User: The target is an NlpC/P60 family protein from Dialister micraerophilus.

Target sequence: MIEYEDLLDIPYKHNGRDKNGIDCYGLVVEVFKRYGIKVPEYQAPYHDYKKINDLYMEDTNNGIWEKTHYTETAPPLAVAMRLGSSVVNHIGVYIGDNKIIHCTENFNVSVFDNTSPQYKRLIVGYYKLRGVQ

Starting nanobody: QVQLVEYGGGSVQAGGYLRLSCVASGSDFSLNVMGWYRQAPGKERELVASINLDRYTYYADSVKGRFTISRDNAKNTVYLQMNSLKPEDTAVYYCAAVRVDDYSTKYWGQGTQVTVSS

Computed backbone of the complex, before any changes:
């Protein structure tokens, strides 16, 4: 499991990609980089859940991200989620040992247990980067 | 609807300690990510500490090592133990709650004043 505790210090910033501020996808980029994996570049539309879900649908349909499960594929895995929404509007990273790391505007970078019932029901799926993992 | 009431604020000399508590009612506390924010006069409200359902915590750099957040789900209460207090910690401290499945709605307490004198 990679070191992640220093990421917990980084505040939320929409489209943030560095230690001065990071958003949900910015955290995906940084965590995958720690595993030696370069992911596609995106900018998340601020509070536009339809556009976020459209990006998710496009990249899973074109096969850039391949659906899998944490019991089948070693970390890192991108984790698509619904946070107060009927569509995918959030993303985190499975980092092993039943831990998902994610970044939200309200509470910055945090970790949760992906087997906890309250968190588990928010998860739509686990994804690996096709041809790399 | 979540209702939050803070307790334990007051005045203390630098180097002292205080323990804040926040009692929640009106919804299932076990579904809430809980946090403490503070706002000094003329400044923006800032996140000080948070604790999620699995008890993973966050601390702002300015309080790391001095403050400890904890929760007691049986009592619907979140605590902030504040040690080695500095005049810079002077602020109104607010309890906040966000349901794990609805990050768009944040609930606030009315706040409690903490004053740290030199």
């Amino acid at each position: 499991m990679i070191e992640y505790e220093d990421l917990l210090d980084i505040p939320y910033k929409h489209n943030g990609r560095d230690k001065n501020g990071i958003d949900c996808y910015g955290l995906v980029v940084e965590v995958f980089k720690r595993y030696g994996i370069k992911v596609p570049e995106y900018q998340a539309p601020y509070h536009d859940y339809k556009k976020i879900n459209d990006l998710y649908m496009e990249d899973t349909n074109n096969g850039i991200w391949e659906k899998t499960h944490y019991t089948e594929t070693a970390p890192p895995l991108a984790v698509a989620m619904r946070l107060g929404s009927s569509v995918v509007n959030h993303i985190g990273v499975y980092i092993g040992d039943n831990k998902i790391i994610h970044c939200t505007e309200n509470f910055n970078v945090s970790v949760f247990d992906n087997t906890s019932p309250q968190y588990k029901r928010l998860i739509v799926g686990y994804y690996k980067l096709r041809g790399v993992q | 609807q979540v209702q939050l009431v803070e307790y334990g604020g007051g005045s203390v000399q630098a180097g002292g300690y205080l323990r804040l508590s926040c009692v929640a009612s009106g919804s299932d506390f076990s579904l809430n990510v809980m946090g403490w924010y503070r706002q000094a006069p003329g400044k923006e409200r800032e996140l000080v500490a948070s604790i999620n359902l699995d008890r993973y915590t966050y601390y702002a750099d300015s309080v790391k090592g001095r403050f400890t957040i904890s929760r007691d789900n049986a009592k619907n209460t979140v605590y902030l133990q504040m040690n080695s207090l500095k005049p810079e910690d002077t602020a109104v401290y607010y309890c906040a709650a966000v349901r794990v499945d609805d990050y768009s709605t944040k609930y606030w307490g009315q706040g409690t004043q903490v004053t740290v004198s030199s």

All structures and effects discussed here are model predictions, unverified by experiment.

With each chain numbered sequentially, what happens if the binder changes Y to F at position 58 and Y to L at position 103?

Reply: The pair is predicted to be neutral, so the starting design stays. Originally, binder Y58 rests on target L8, while binder Y103 meets target L83 and T104 and hydrogen-bonds through its backbone to target N106. The variant cannot be placed reliably, so contacts do not explain the tolerance.

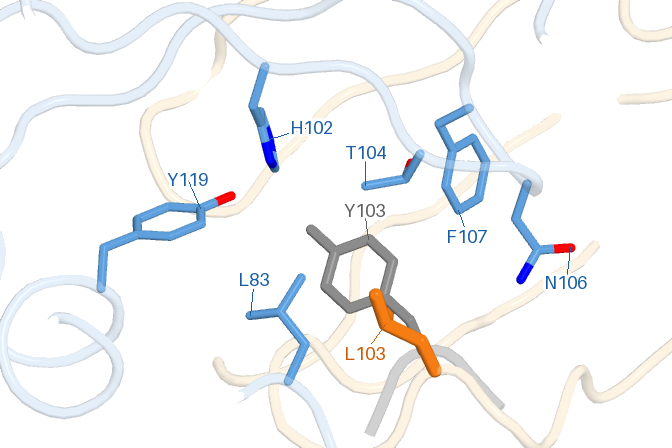
Y to L at position 103 near target L83, T104 and N106, with the old side chain gray, the new one orange and target residues blue. In every panel, a dashed line is a polar contact in that particular model; the text counts only contacts that most of the models share.

User: What about L to F at position 53 and Y to I at position 56?

Reply: Predicted affinity is lower. In the binder's CDR2 loop, L53 lies against target Q118 and Y119, and Y56 against target K99, V111 and F112. Both replacements are hydrophobic but differently shaped, and their contacts are uncertain.

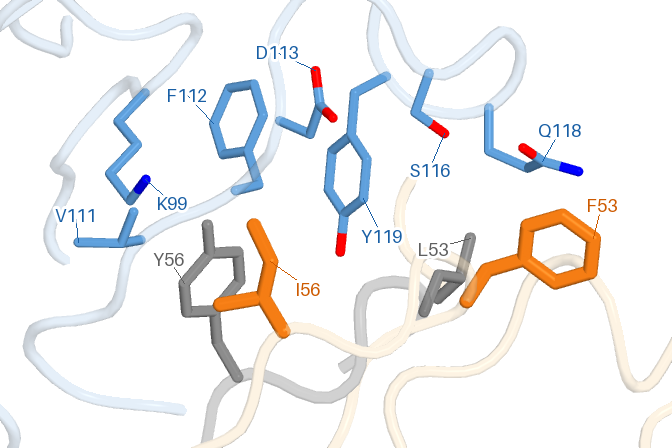
L to F at position 53 and Y to I at position 56, with target V111, F112, Q118 and Y119.

User: And Y to I at position 56 with V to Q at position 100?

Reply: This is predicted to impair binding. V100, in the binder's CDR3 loop, touches target Y119 and L122. Polar glutamine may suit that greasy patch poorly, but there is no dependable pose, and position 56 could also contribute.

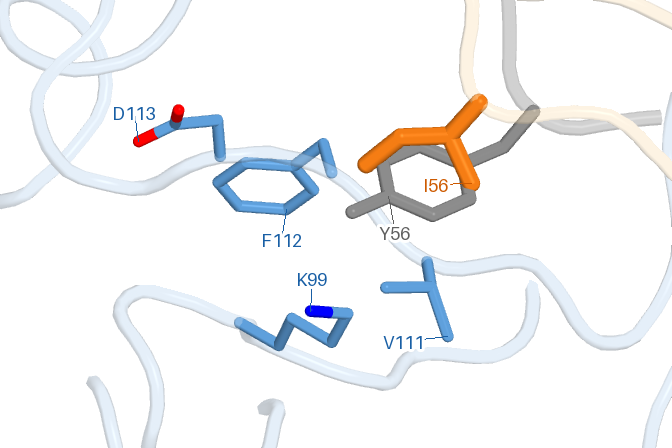
Y to I at position 56 beside target K99, V111, F112 and D113.

User: How about L to T at position 53 and V to E at position 100?

Reply: The variant is computed to be unfavorable. Both original side chains offer nonpolar surface to target Y119. Burying a hydroxyl and a charge there could be costly, though the new arrangement is unresolved.

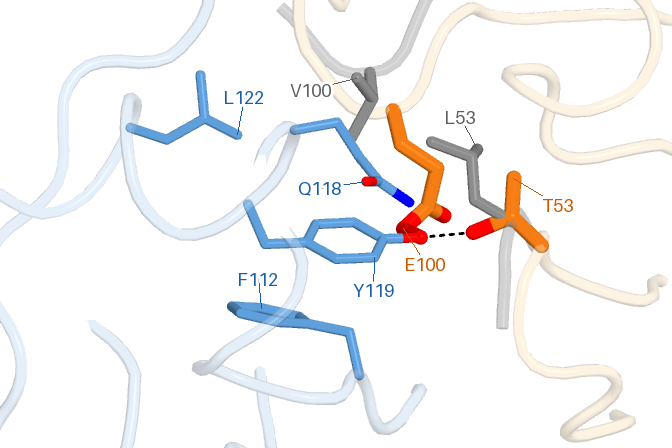
L to T at position 53 and V to E at position 100, around target Q118, Y119 and L122.

User: What about L to V at position 53 and V to F at position 100?

Reply: This is predicted to improve binding and becomes the best design so far. Binder V53 keeps leucine's contacts with target Q118 and Y119, while binder F100 reaches target Q118 as well as Y119 and L122. The ring plausibly covers this helical patch better, though neither substitution is isolated.

Nearby, binder D101 gains contact with target L122, and binder D102 with target G84. Binder L47 shifts from target F107 to D9, binder L31 eases off target Q118, and binder Y37 loses its hydrogen bond to target N106.

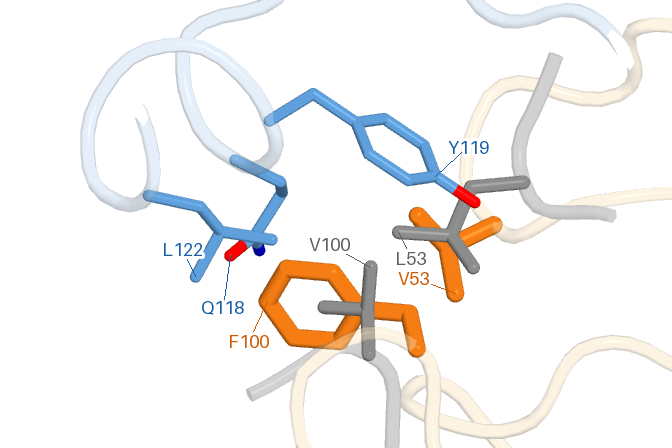
L to V at position 53 and V to F at position 100, around target Q118, Y119 and L122.

User: On that design, what do N to L at position 32 and V to I at position 33 do?

Reply: They are predicted to be beneficial, and both carry forward. In the binder's CDR1 loop, position 32 has no steady target contact before or after. Binder I33 meets target F107 as valine does, perhaps filling the space better with its extra carbon. Binder Y103 picks up contact with target L83, while binder N52 leaves target Y119.

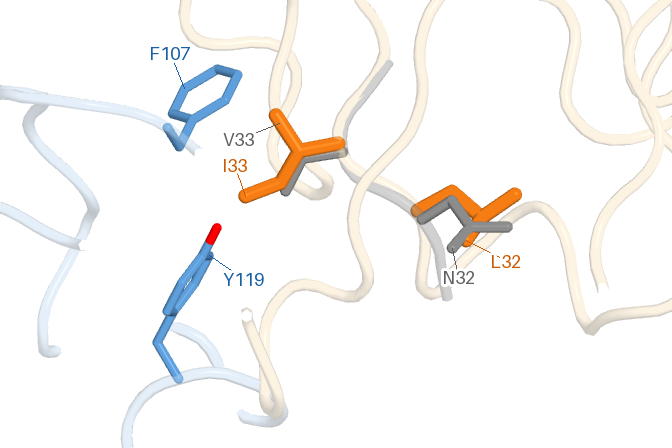
N to L at position 32 and V to I at position 33, with target F107 and Y119.

User: And D to N at position 54 with F to V at position 100?

Reply: Predicted affinity is lower than for the best design so far. Binder N54 keeps aspartate's hydrogen bond to target S116 and contact with Y119, and adds a bond to the target D113 backbone. Binder V100, however, retains only target Y119, giving up Q118 and L122. The lost ring probably outweighs the new bond.

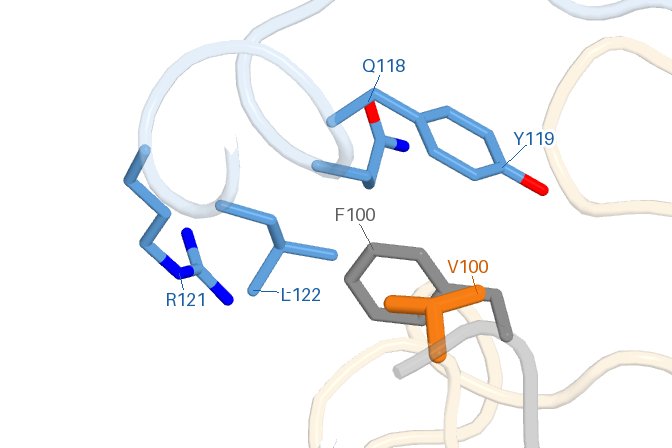
F to V at position 100 beside target Q118, Y119 and L122.

User: What about I to L at position 33 and D to Y at position 54?

Reply: They are predicted to be strongly deleterious. Binder I33 sits on target F107, and binder D54 hydrogen-bonds to target S116. Bulky tyrosine may disrupt that bond, and leucine's branching may fit less well, but the variant's placement is unreliable.

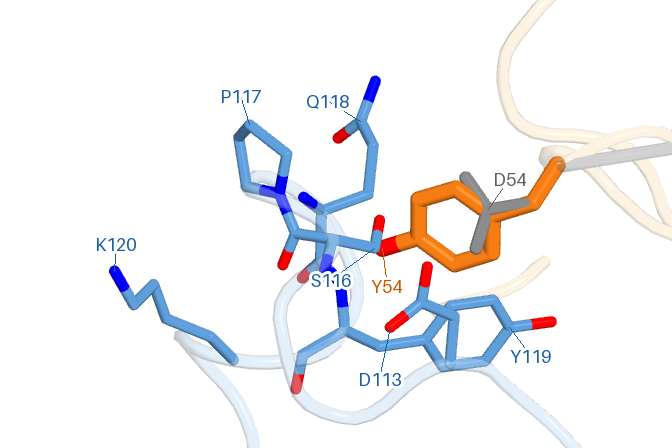
D to Y at position 54, overlaid on the earlier design's pose, near target D113, S116 and Y119.

User: How about L to F at position 31 and Y to I at position 56?

Reply: This is predicted to boost binding greatly, making it the best design so far. Binder L31 only grazes target Q118, whereas F31 lies against it. Binder position 56 trades target K99 and V111 for F112 while keeping D113. The same isoleucine appears in two earlier unfavorable variants, so the gain may come from F31 or depend on the surrounding substitutions.

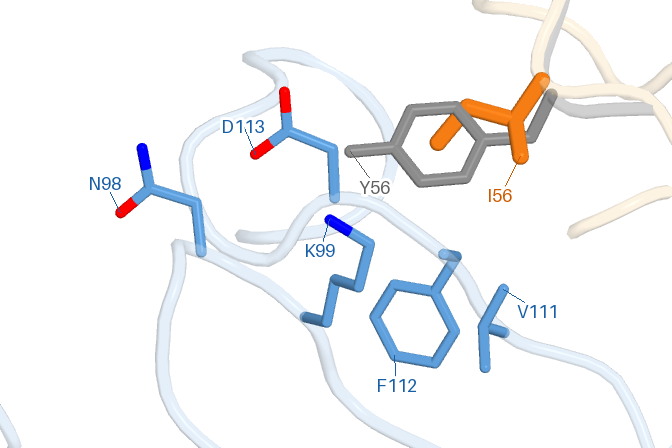
Y to I at position 56 among target K99, V111, F112 and D113.

User: From there, what about I to F at position 33 and V to L at position 98?

Reply: Predicted affinity is far lower. Binder I33 and V98 both press against target F107. Enlarging them together may crowd that ring, although no trustworthy pose shows this.

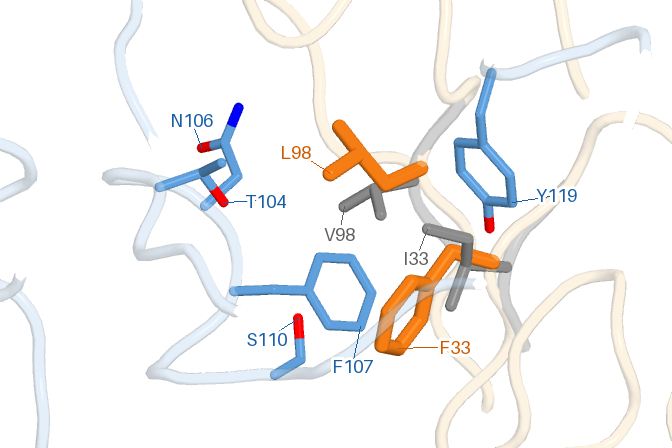
I to F at position 33 and V to L at position 98, near target N106 and F107.

User: And D to N at position 102 with Y to I at position 103?

Reply: The pair is computed to be highly unfavorable. Binder D102 touches target G84, while binder Y103 nestles among target L83, H102, T104 and F107. The new contacts are unclear, but isoleucine probably cannot span that pocket as a ring does.

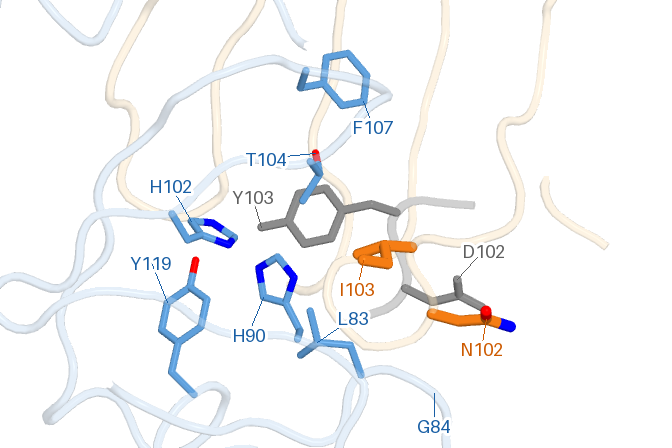
D to N at position 102 and Y to I at position 103, with target L83, G84, H102 and F107.

User: What do V to F at position 53 and Y to F at position 103 do?

Reply: They are predicted to diminish binding sharply. Compact binder V53 meets target Y119, where a ring may be too large, and binder position 103 loses only its hydroxyl. Without a settled pose, the cause remains open.

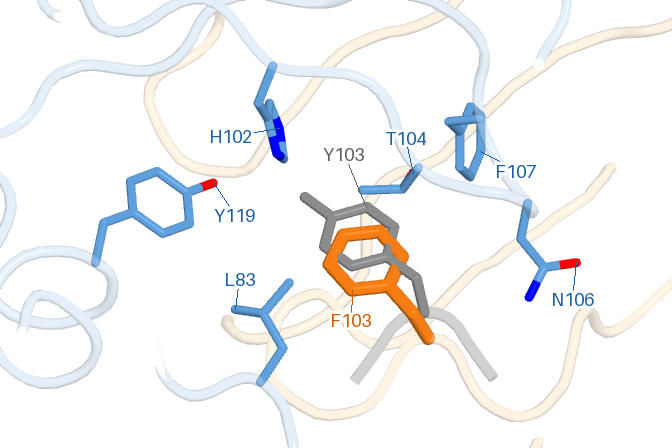
Y to F at position 103 among target L83, H102, T104 and F107.

User: What about I to V at position 33 and D to E at position 101?

Reply: These are predicted to be severely deleterious. Binder I33 contacts target F107, while binder D101 touches target L122 and shares a backbone hydrogen bond with target G84. Valine at position 33 is compatible with the starting interface, so longer glutamate may be unsettling CDR3, though the variant's geometry is uncertain.

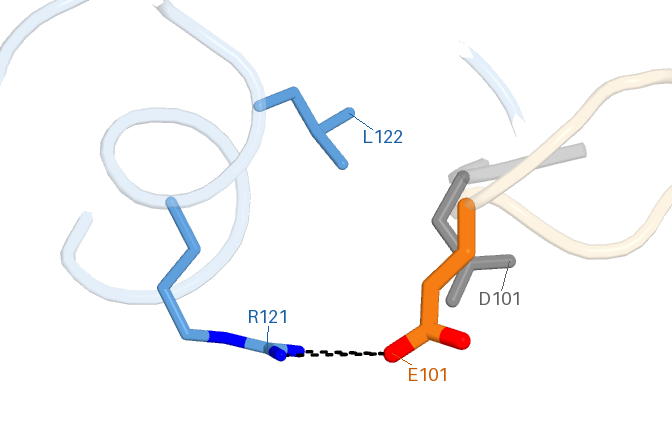
D to E at position 101 beside target R121 and L122.

User: And I to L at position 56 with Y to F at position 103?

Reply: This variant is predicted to impair binding. Binder F103 keeps tyrosine's pocket contacts and its backbone bond to target N106. Binder L56 touches target V111 in place of F112 and D113. That shift is the likelier cause, although the missing hydroxyl may matter too.

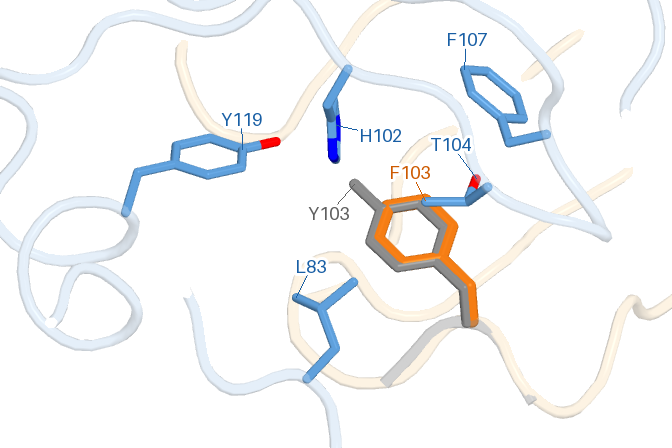
Y to F at position 103 with target L83, H102, F107 and Y119.

User: How about I to V at position 56 and Y to K at position 103?

Reply: Predicted affinity is much lower. Valine offers less surface to target F112 and D113, and lysine brings a flexible, charged chain to the pocket lined by target L83 and F107. Either could hurt, but no clear binding mode emerges.

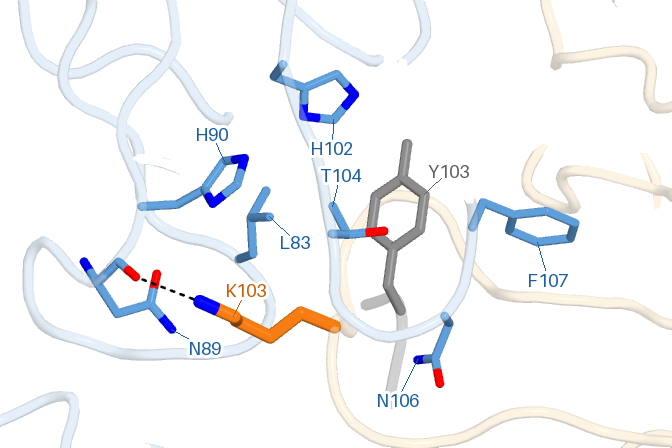
Y to K at position 103 near target L83, H102, T104 and F107.

User: What about Y to W at position 58 and Y to H at position 103?

Reply: Together they are computed to be very unfavorable. Binder Y58 rests on target L8 and D9, where tryptophan needs more room. Smaller, more polar histidine may fill binder Y103's pocket poorly. Both ideas are tentative, since the complex is poorly defined.

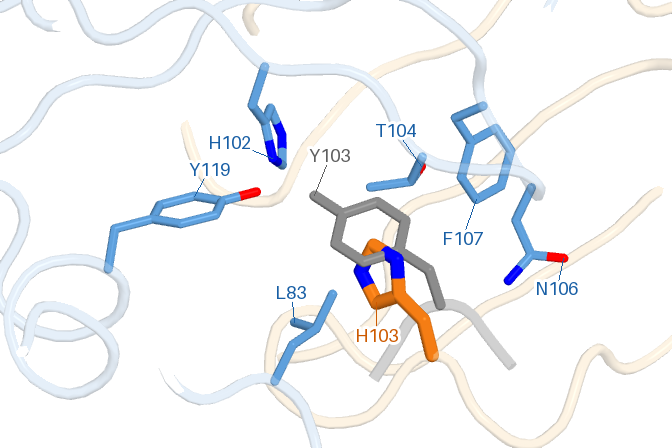
Y to H at position 103 beside target L83, H102, T104 and F107.

User: And S to V at position 50 with V to Y at position 98?

Reply: This is predicted to impair binding severely. Binder S50 and V98 are small neighbors of target F107, so added bulk may leave its ring too little space. Where the new side chains settle is unknown.

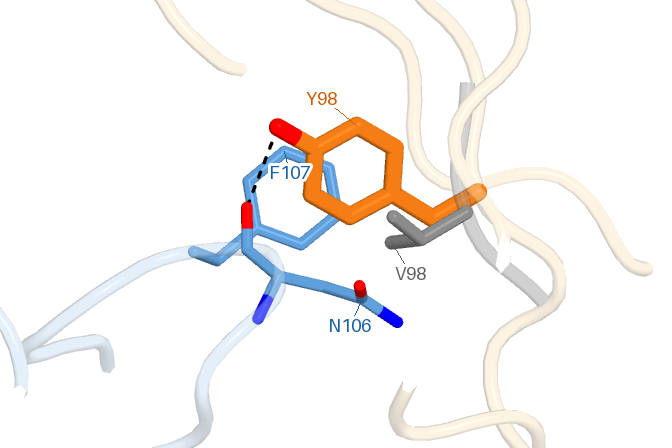
V to Y at position 98 near target N106 and F107.

User: What do S to I at position 104 and T to S at position 105 do?

Reply: They are predicted to diminish binding greatly. Binder S104 hydrogen-bonds through its backbone to target N106, whereas I104 only brushes target Y49 and N106. Binder S105 forms a backbone bond to target N106, which threonine scarcely reaches, and binder D102 bonds there too while leaving target G84. Binder Y103 gains a hydrogen bond to target Y49 but loses target H102 and its bond to N106. The loop seems to shift into a poorer fit despite the new bonds.

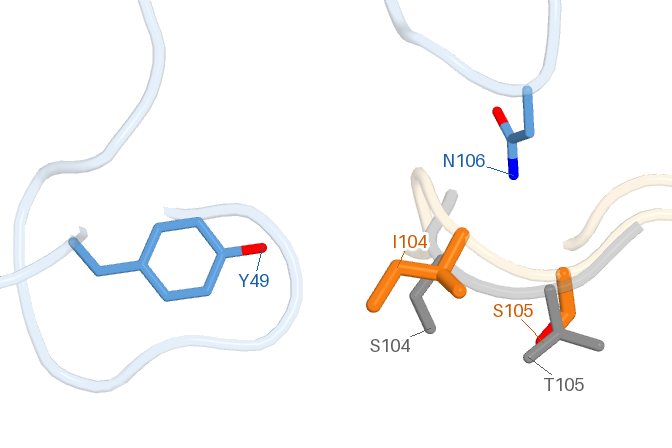
S to I at position 104 and T to S at position 105, with target Y49 and N106.

User: Which design is best overall, and what does this target want?

Reply: The best combines L to F at position 31, N to L at position 32, V to I at position 33, L to V at position 53, Y to I at position 56 and V to F at position 100. Its predicted affinity is far higher than the starting design's, and its interface is modelled with confidence.

Final sequence: QVQLVEYGGGSVQAGGYLRLSCVASGSDFSFLIMGWYRQAPGKERELVASINVDRITYYADSVKGRFTISRDNAKNTVYLQMNSLKPEDTAVYYCAAVRFDDYSTKYWGQGTQVTVSS

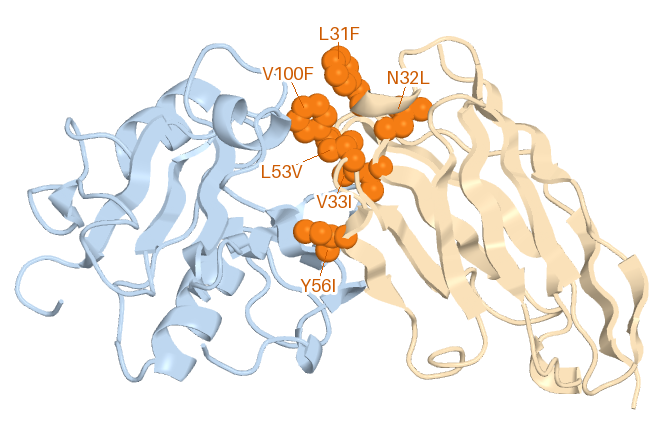
The whole final complex, with the target pale blue, the binder pale orange and side chains that differ from the start as orange spheres.

The predictions favor hydrophobic cover for target Q118, Y119 and L122, using rings at binder positions 31 and 100 and compact V53. Alongside, binder D54 hydrogen-bonds to target S116, binder I56 meets target F112 and D113, and binder Y58 covers target L8 and D9. Around target F107, they favor modestly sized binder I33, S50 and V98, with binder Y103 filling the adjoining pocket and the CDR3 backbone bonding to target G84 and N106.

Because the substitutions come in pairs, individual preferences are inferred. The predictions argue against polar residues at binder positions 53 and 100, extra bulk around target F107 or at binder positions 53 and 54, replacing Y103 in the final binder, and disturbing binder positions 101 to 105.